Biochemist: The target is a bacterial protein containing a polymerase nucleotidyl transferase domain.

Target sequence: MSLPEAEILFRFGSANRRRRRLALRLRRWIVLGRKIGATRLLVDGSFVTAKAEPHDVDTVILLPQDFSRQLEQKHAPALELEKMLTNRRPEEIFAAEDDTDWEEWVMFFSQTREIDRRRKGLVEVRL

The starting binder, 87 residues long: NDKRKDDPNAFDQKVMIPVMQKMLEDVKGNGELEEKFAEFFEKYVLLAEEQDDPENPYVTEKDFKEFFKKAGMDAEKKYLKLAKKLQ

In silico complex, binder last:
Amino acid sequence: MSLPEAEILFRFGSANRRRRRLALRLRRWIVLGRKIGATRLLVDGSFVTAKAEPHDVDTVILLPQDFSRQLEQKHAPALELEKMLTNRRPEEIFAAEDDTDWEEWVMFFSQTREIDRRRKGLVEVRL
Amino acid sequence: NDKRKDDPNAFDQKVMIPVMQKMLEDVKGNGELEEKFAEFFEKYVLLAEEQDDPENPYVTEKDFKEFFKKAGMDAEKKYLKLAKKLQ
């Protein structure tokens, strides 16, 4: 089930400076995703758990079909997201190029979650 | 120099969390207002680096006034009153 950005940011981004820094990063990805017309965005990792000091905020964004055209046309939000996708460390934001890639990412995060109950966080952001 | 902790017009996390929870509940389902809440949260909570005590962000009465003016919400008095009551 998807949740509004405001609820995710407030619920998971309030408690301490570490969470605020991760939430700011997530906010930037959400804003960019909306500007390029992405339709799906999934958040995973310790950020969306009850852990006091999360290590990461793993995110998958489903790129719009015209993402390559936006890059060719030098659309600023698309260029900025492309830099984040290619320069990220660790792999905190990932791109799904189509629905098949998206389902593979969802499967990957779901399997990891079933094995490690401490990593129960899996949330879709309403874009 | 931790002057914002002693400012009677500055509200810390103990006050702001329940206030923002109420604000979020009131704007739920209204995408425009939810977006404005996210902007407020980003500016005054997530960007705590601009505050004297980044481990404990504060929101001032001035910040409240700016948010409600920008948001066009006729609810400033309600939330400010709640914040002052919890302080």
């Amino acid at each position: 089930m998807s949740l509004p950005e405001a609820e995710i940011l407030f619920r998971f981004g309030s408690a301490n400076r570490r969470r605020r820094r991760l939430a700011l990063r997530l906010r930037r990805w959400i804003v960019l995703g909306r500007k390029i017309g992405a339709t799906r965005l999934l958040v995973d990792g310790s950020f969306v758990t009850a852990k006091a000091e999360p290590h990461d905020v793993d995110t998958v964004i489903l790129l719009p079909q015209d993402f390559s055209r936006q890059l060719e046309q030098k659309h600023a939000p698309a260029l900025e997201l492309e830099k984040m996708l290619t320069n990220r460390r660790p792999e905190e934001i990932f791109a799904a190029e189509d629905d098949t890639d998206w389902e593979e990412w969802v499967m990957f995060f779901s399997q990891t979650r079933e094995i490690d109950r401490r990593r129960k966080g899996l949330v879709e952001v309403r874009l | 120099n931790d002057k914002r902790k002693d400012d009677p017009n500055a509200f810390d996390q103990k006050v702001m969390i329940p206030v923002m929870q109420k604000m979020l509940e009131d704007v739920k389902g209204n995408g425009e207002l939810e977006e404005k809440f996210a902007e407020f949260f980003e500016k005054y909570v997530l960007l705590a680096e601009e505050q004297d005590d980044p481990e404990n962000p504060y929101v001032t009465e001035k910040d409240f006034k700016e948010f409600f003016k920008k948001a066009g919400m006729d609810a400033e008095k309600k939330y400010l009153k709640l914040a002052k009551k919890l302080q």

Where is the site?

Structural biologist: It is a largely helical surface near the target's N-terminus, running from around F10 to R17, R20 and R27. The binder covers it with two helices and a loop. All structures and outcomes here are computed, and none has been measured.

Biochemist: Is Q13H+V45I in the binder a favourable change?

Structural biologist: Yes, it is predicted to be, and becomes the running best. In helix 2, the longer I45 keeps valine's contact with target R20 and reaches target L24, although binder L46 and L47 lose contacts. In helix 1, Q13 only grazes the target and H13 has no steady partner here. Neither mutation can take sole credit.

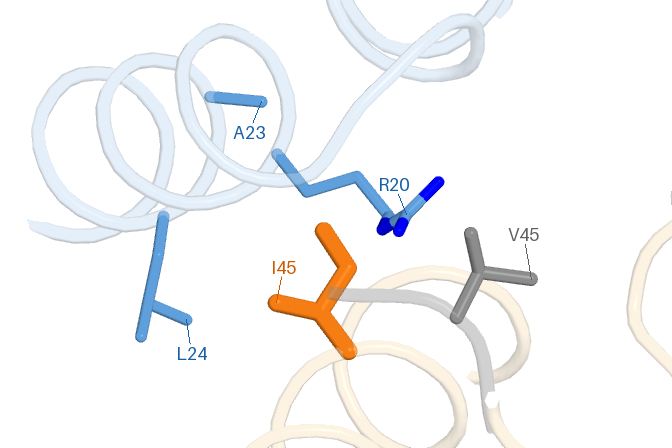
V45I beside target R20, A23 and L24, with the old side chain gray, the new one orange and target residues blue. In every panel, a dashed line is a polar contact in that particular model; the text counts only contacts that most of the models share.

Biochemist: Tell me what I17Y+E39S does to affinity.

Structural biologist: It leaves predicted affinity about unchanged. Tyrosine in helix 1 meets target F10 and S14 just as isoleucine does, and position 39 in helix 2 only brushes target R27 either way.

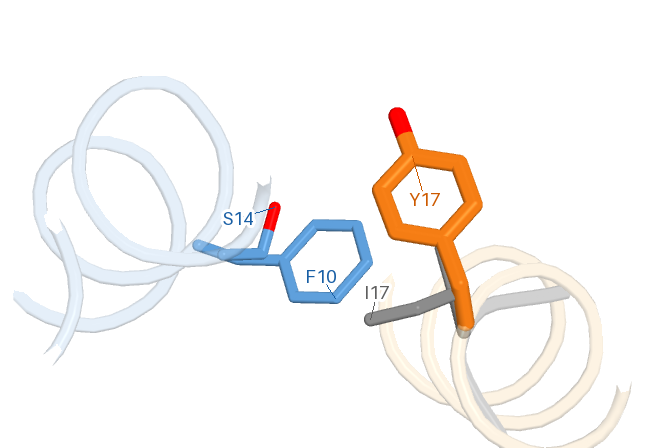
I17Y with target F10 and S14.

Biochemist: Is F41P+I45K an upgrade or a downgrade?

Structural biologist: A large predicted downgrade, with no reliable bound arrangement. F41 normally lies against target L9, F10, G13 and S14. Proline removes that ring and probably disrupts helix 2, while lysine would bring positive charge near target R20. Either could be responsible.

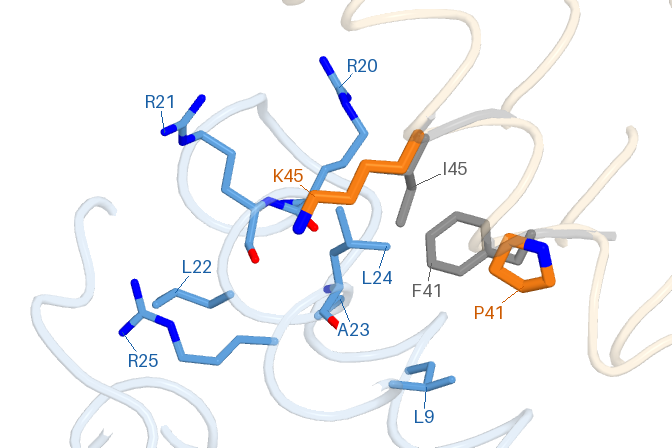
F41P+I45K laid onto the earlier design's pose, with target L9 and R20 through R25.

Biochemist: Label E39K+I45V as gain, loss or neutral.

Structural biologist: Neutral in the predictions. K39 stays marginal to target R27, and valine now reaches both target R20 and L24, as isoleucine does. Binder E35 gains a salt bridge to target R27 but approaches the like charge of target E5.

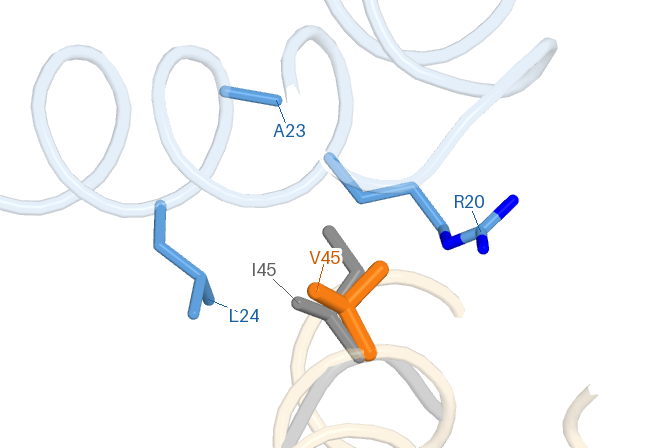
I45V with target R20, A23 and L24.

Biochemist: Does I17L+A38V bind more tightly than the running best?

Structural biologist: Yes, by prediction, and both mutations carry forward. L17 keeps the contacts with target F10 and S14. In helix 2, A38 touches only target E5, whereas valine adds target A6 and R27, plausibly filling spare room. Binder E35 again pairs with target R27, and binder E42 loses some packing.

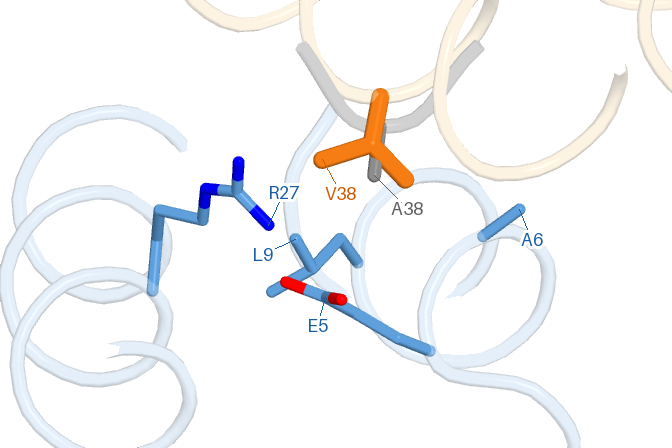
A38V with target E5, A6, L9 and R27.

Biochemist: On that new background, does E39K+I45V push affinity up or down?

Structural biologist: Neither, the modelling suggests. Both positions keep their contacts, and shifts elsewhere, including a lost salt bridge between binder E49 and target R21, have little net effect.

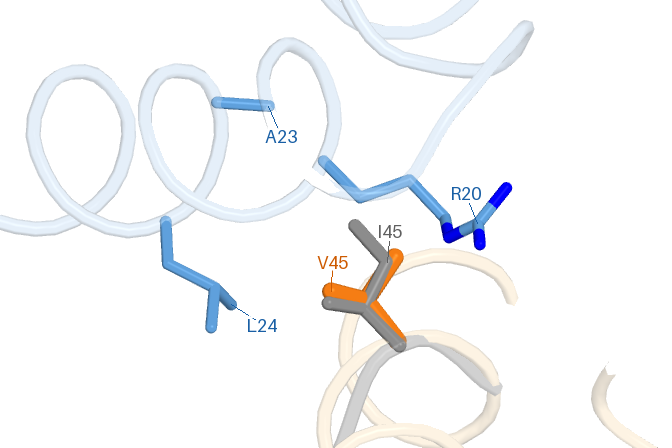
I45V beside target R20, A23 and L24.

Biochemist: Would P8K+I45V be favourable?

Structural biologist: It is predicted to be neutral. Position 8 lies in a loop, without a steady target partner as proline or lysine, and V45 still covers target R20 and L24.

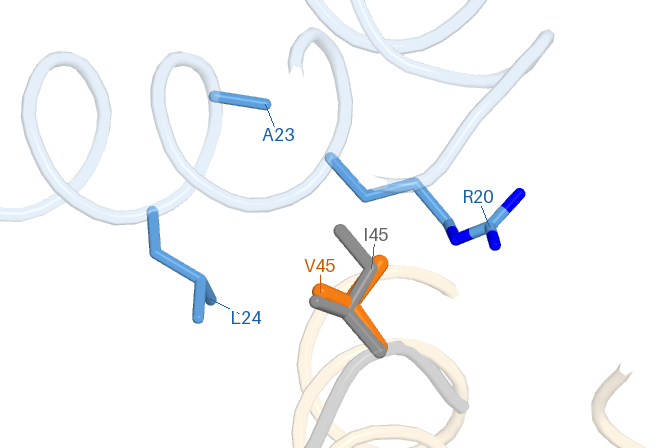
I45V near target R20, A23 and L24.

Biochemist: What does V38A+I45V do to affinity?

Structural biologist: It sharply lowers predicted affinity. Alanine keeps target E5 but gives up target A6 and R27, and V45 loses target L24. Since I45V is tolerated in other mutants, the missing bulk at 38 is the likely cause.

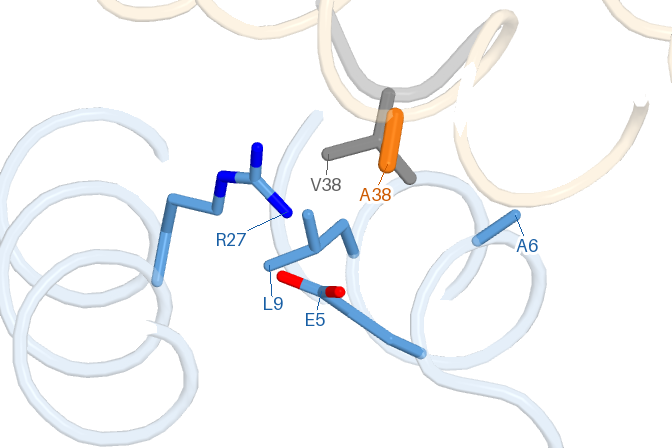
V38A with target E5, A6, L9 and R27.

Biochemist: Is L24R+E49D an upgrade or a downgrade?

Structural biologist: A predicted downgrade. Binder L24, in helix 1, sits against target A6, E7 and F10, while arginine retains only F10, perhaps because a long, charged side chain fits that patch poorly. In helix 2, the shorter D49 preserves salt bridges to target R17 and R21 but loses the packing against them.

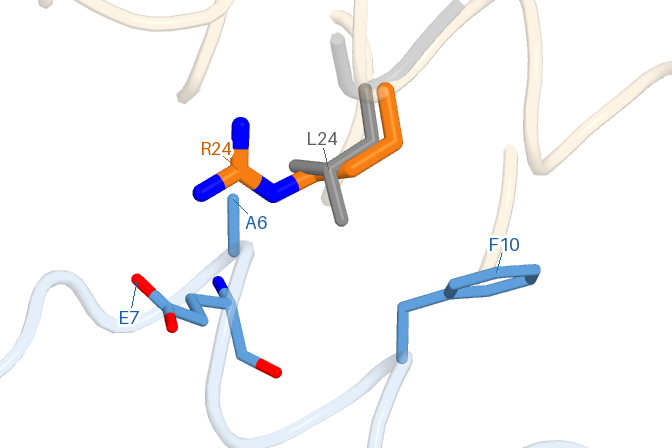
Binder L24R with target A6, E7 and F10.

Biochemist: Gain, loss or neutral for E39D+P57L?

Structural biologist: A computed loss, even though D39 forms a salt bridge with target R27. Leucine gives up the loop proline's contact with target R20, and binder H13 loses the hydrogen bonds it makes in the running best, to target R20 and the S14 backbone. Proline may help shape the loop, but the mutations' effects cannot be separated.

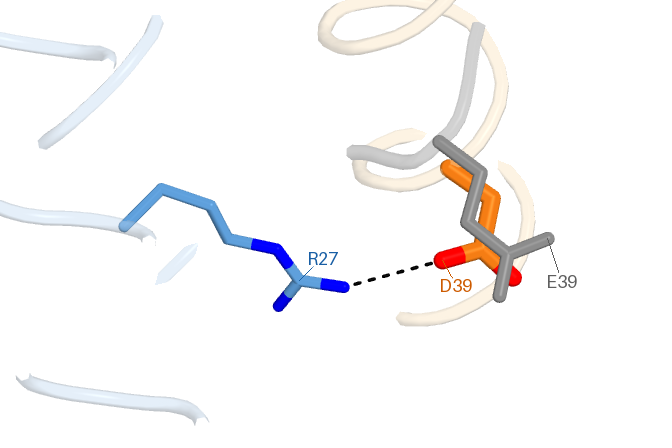
E39D with target R27.

Biochemist: Does F37E+V38T bind more tightly than the running best?

Structural biologist: No, far less tightly by prediction, and no convincing complex emerges. F37, in helix 2, normally rests on target A6 and F10, where glutamate would put charge against nonpolar surface. Threonine keeps valine's shape but adds a hydroxyl. The added polarity probably spoils this patch.

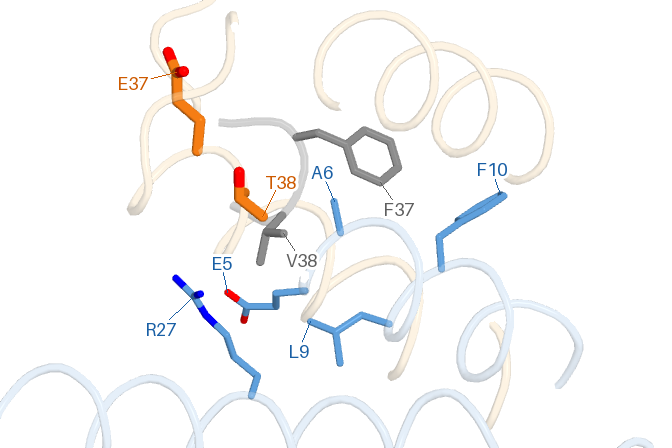
F37E+V38T laid onto the earlier design's pose, with target E5, A6, L9, F10 and R27.

Biochemist: Which way does V38R+E55L push affinity?

Structural biologist: Steeply down, in the predictions. R38 reaches target L9 and forms a salt bridge with target E5, but sits near the positive target R27. In the loop, L55 still touches target R17 but loses glutamate's hydrogen bonds with the R17 backbone and with R20. Repulsion and a loosened loop could both contribute.

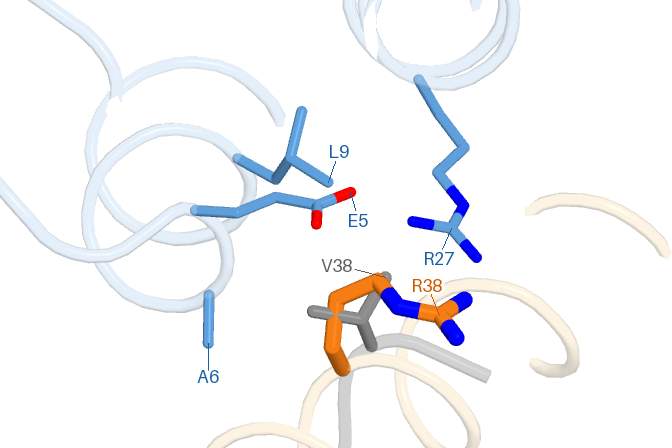
V38R with target E5, A6, L9 and R27.

Biochemist: Is V38Y+E55Q a favourable change?

Structural biologist: No, it is predicted to be strongly unfavourable. Tyrosine touches target L9 and R27 but leaves target E5 and A6. Binder F41 loses target L9, and binder E42 loses its salt bridge to target R27, which suggests crowding. Q55 also loses glutamate's hydrogen bonds, so the blame may be shared.

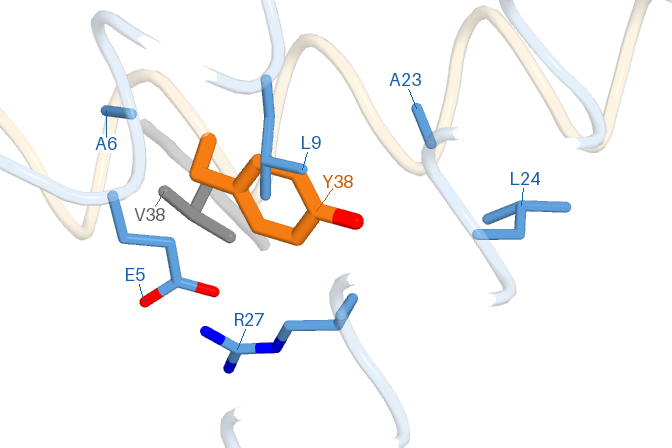
V38Y with target E5, A6, L9, A23, L24 and R27.

Biochemist: Tell me what I45V+E49D does to affinity.

Structural biologist: It leaves computed affinity about the same. V45 holds its contacts, and D49 keeps the salt bridges to target R17 and R21. That points to L24R as the trouble in L24R+E49D. The hydrogen bond from the binder's E55 backbone to target R20 also disappears, without evident cost.

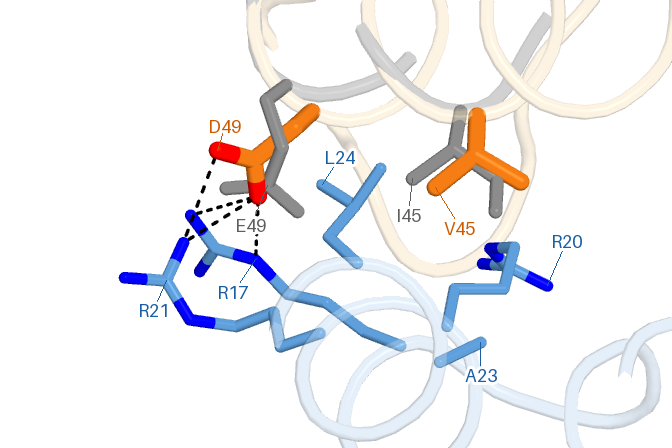
I45V+E49D with target R17, R20, R21, A23 and L24.

Biochemist: Upgrade or downgrade for Q21L+E34W?

Structural biologist: A downgrade, as modelled. In helix 1, L21 meets target F10 as glutamine does. In helix 2, W34 extends glutamate's contact with target P4 to A6 and E7. Elsewhere, binder E49 loses its salt bridge to target R21, and binder P57 leaves target R20. The contacts don't clearly explain the drop.

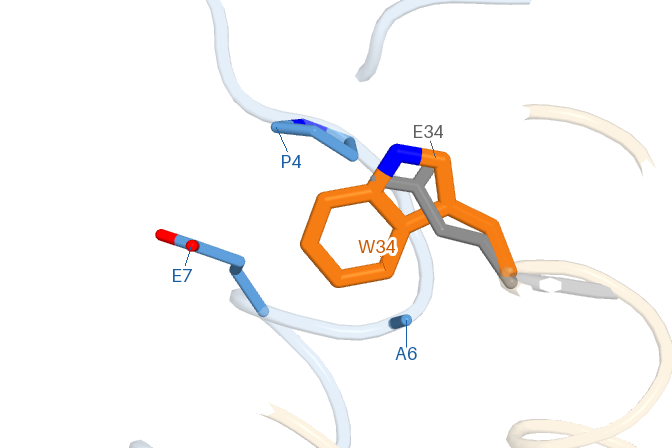
E34W with target P4, A6 and E7.

Biochemist: How would you label H13E+E49D?

Structural biologist: Predicted neutral. E13 loses histidine's hydrogen bonds and only skims target A15, while D49 pairs with target R17 alone. Binder A48 picks up target R20 as binder E55 and P57 lose contacts with it. Those contacts, and the histidine's bonds, appear dispensable here.

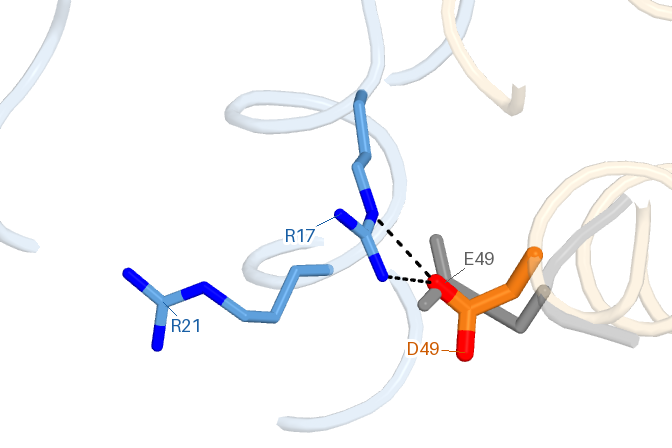
E49D with target R17 and R21.

Biochemist: Does L17M+E34I bind more tightly than the running best?

Structural biologist: No, it is predicted to bind less tightly. Methionine keeps target F10 and S14, but isoleucine only grazes target P4 and A6, where glutamate rests against P4. Position 17 tolerates tyrosine on an earlier background, so I suspect 34, though neither mutation is isolated.

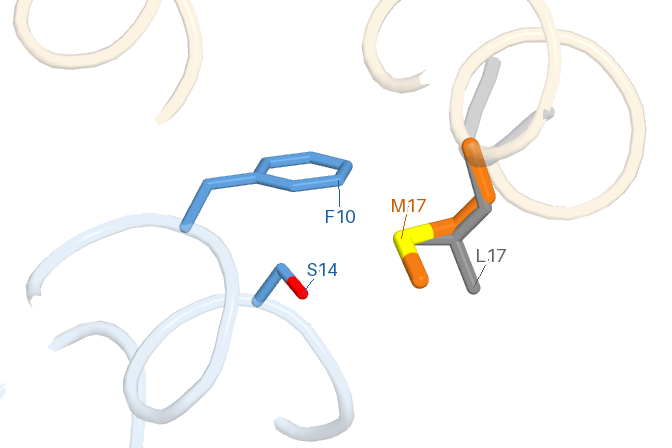
L17M with target F10 and S14.

Biochemist: Which design is best overall?

Structural biologist: The one carrying Q13H+I17L+A38V+V45I. It is predicted to bind far better than the start, with a confidently modelled interface.

Its sequence: NDKRKDDPNAFDHKVMLPVMQKMLEDVKGNGELEEKFVEFFEKYILLAEEQDDPENPYVTEKDFKEFFKKAGMDAEKKYLKLAKKLQ

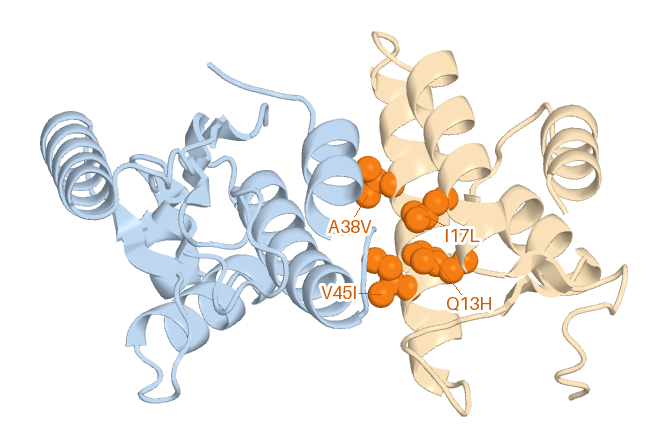
The whole final complex, with the target pale blue, the binder pale orange and side chains that differ from the start as orange spheres.

Biochemist: So what does this target want from a binder?

Structural biologist: The predictions favour a largely nonpolar patch around target A6 and F10, formed by binder L17, M20 and L24 with the aromatic F37 and F41. Position 38 has the clearest preference, for compact, branched valine. Alanine seems too small, and mutants with threonine, arginine or tyrosine fare much worse, though each carries a second mutation. At 45, valine or isoleucine serves against target R20 and L24.

Along the arginine-rich stretch, the best design places binder E35 and E42 by target R27, and an acid at 49, where glutamate or aspartate works, by target R17 and R21. The predictions also favour keeping binder E34, Q21, and the loop's E55 and P57, on evidence from paired mutations only. They argue against charge in the nonpolar patch, proline within helix 2, and assuming that an extra salt bridge or a bigger side chain will help.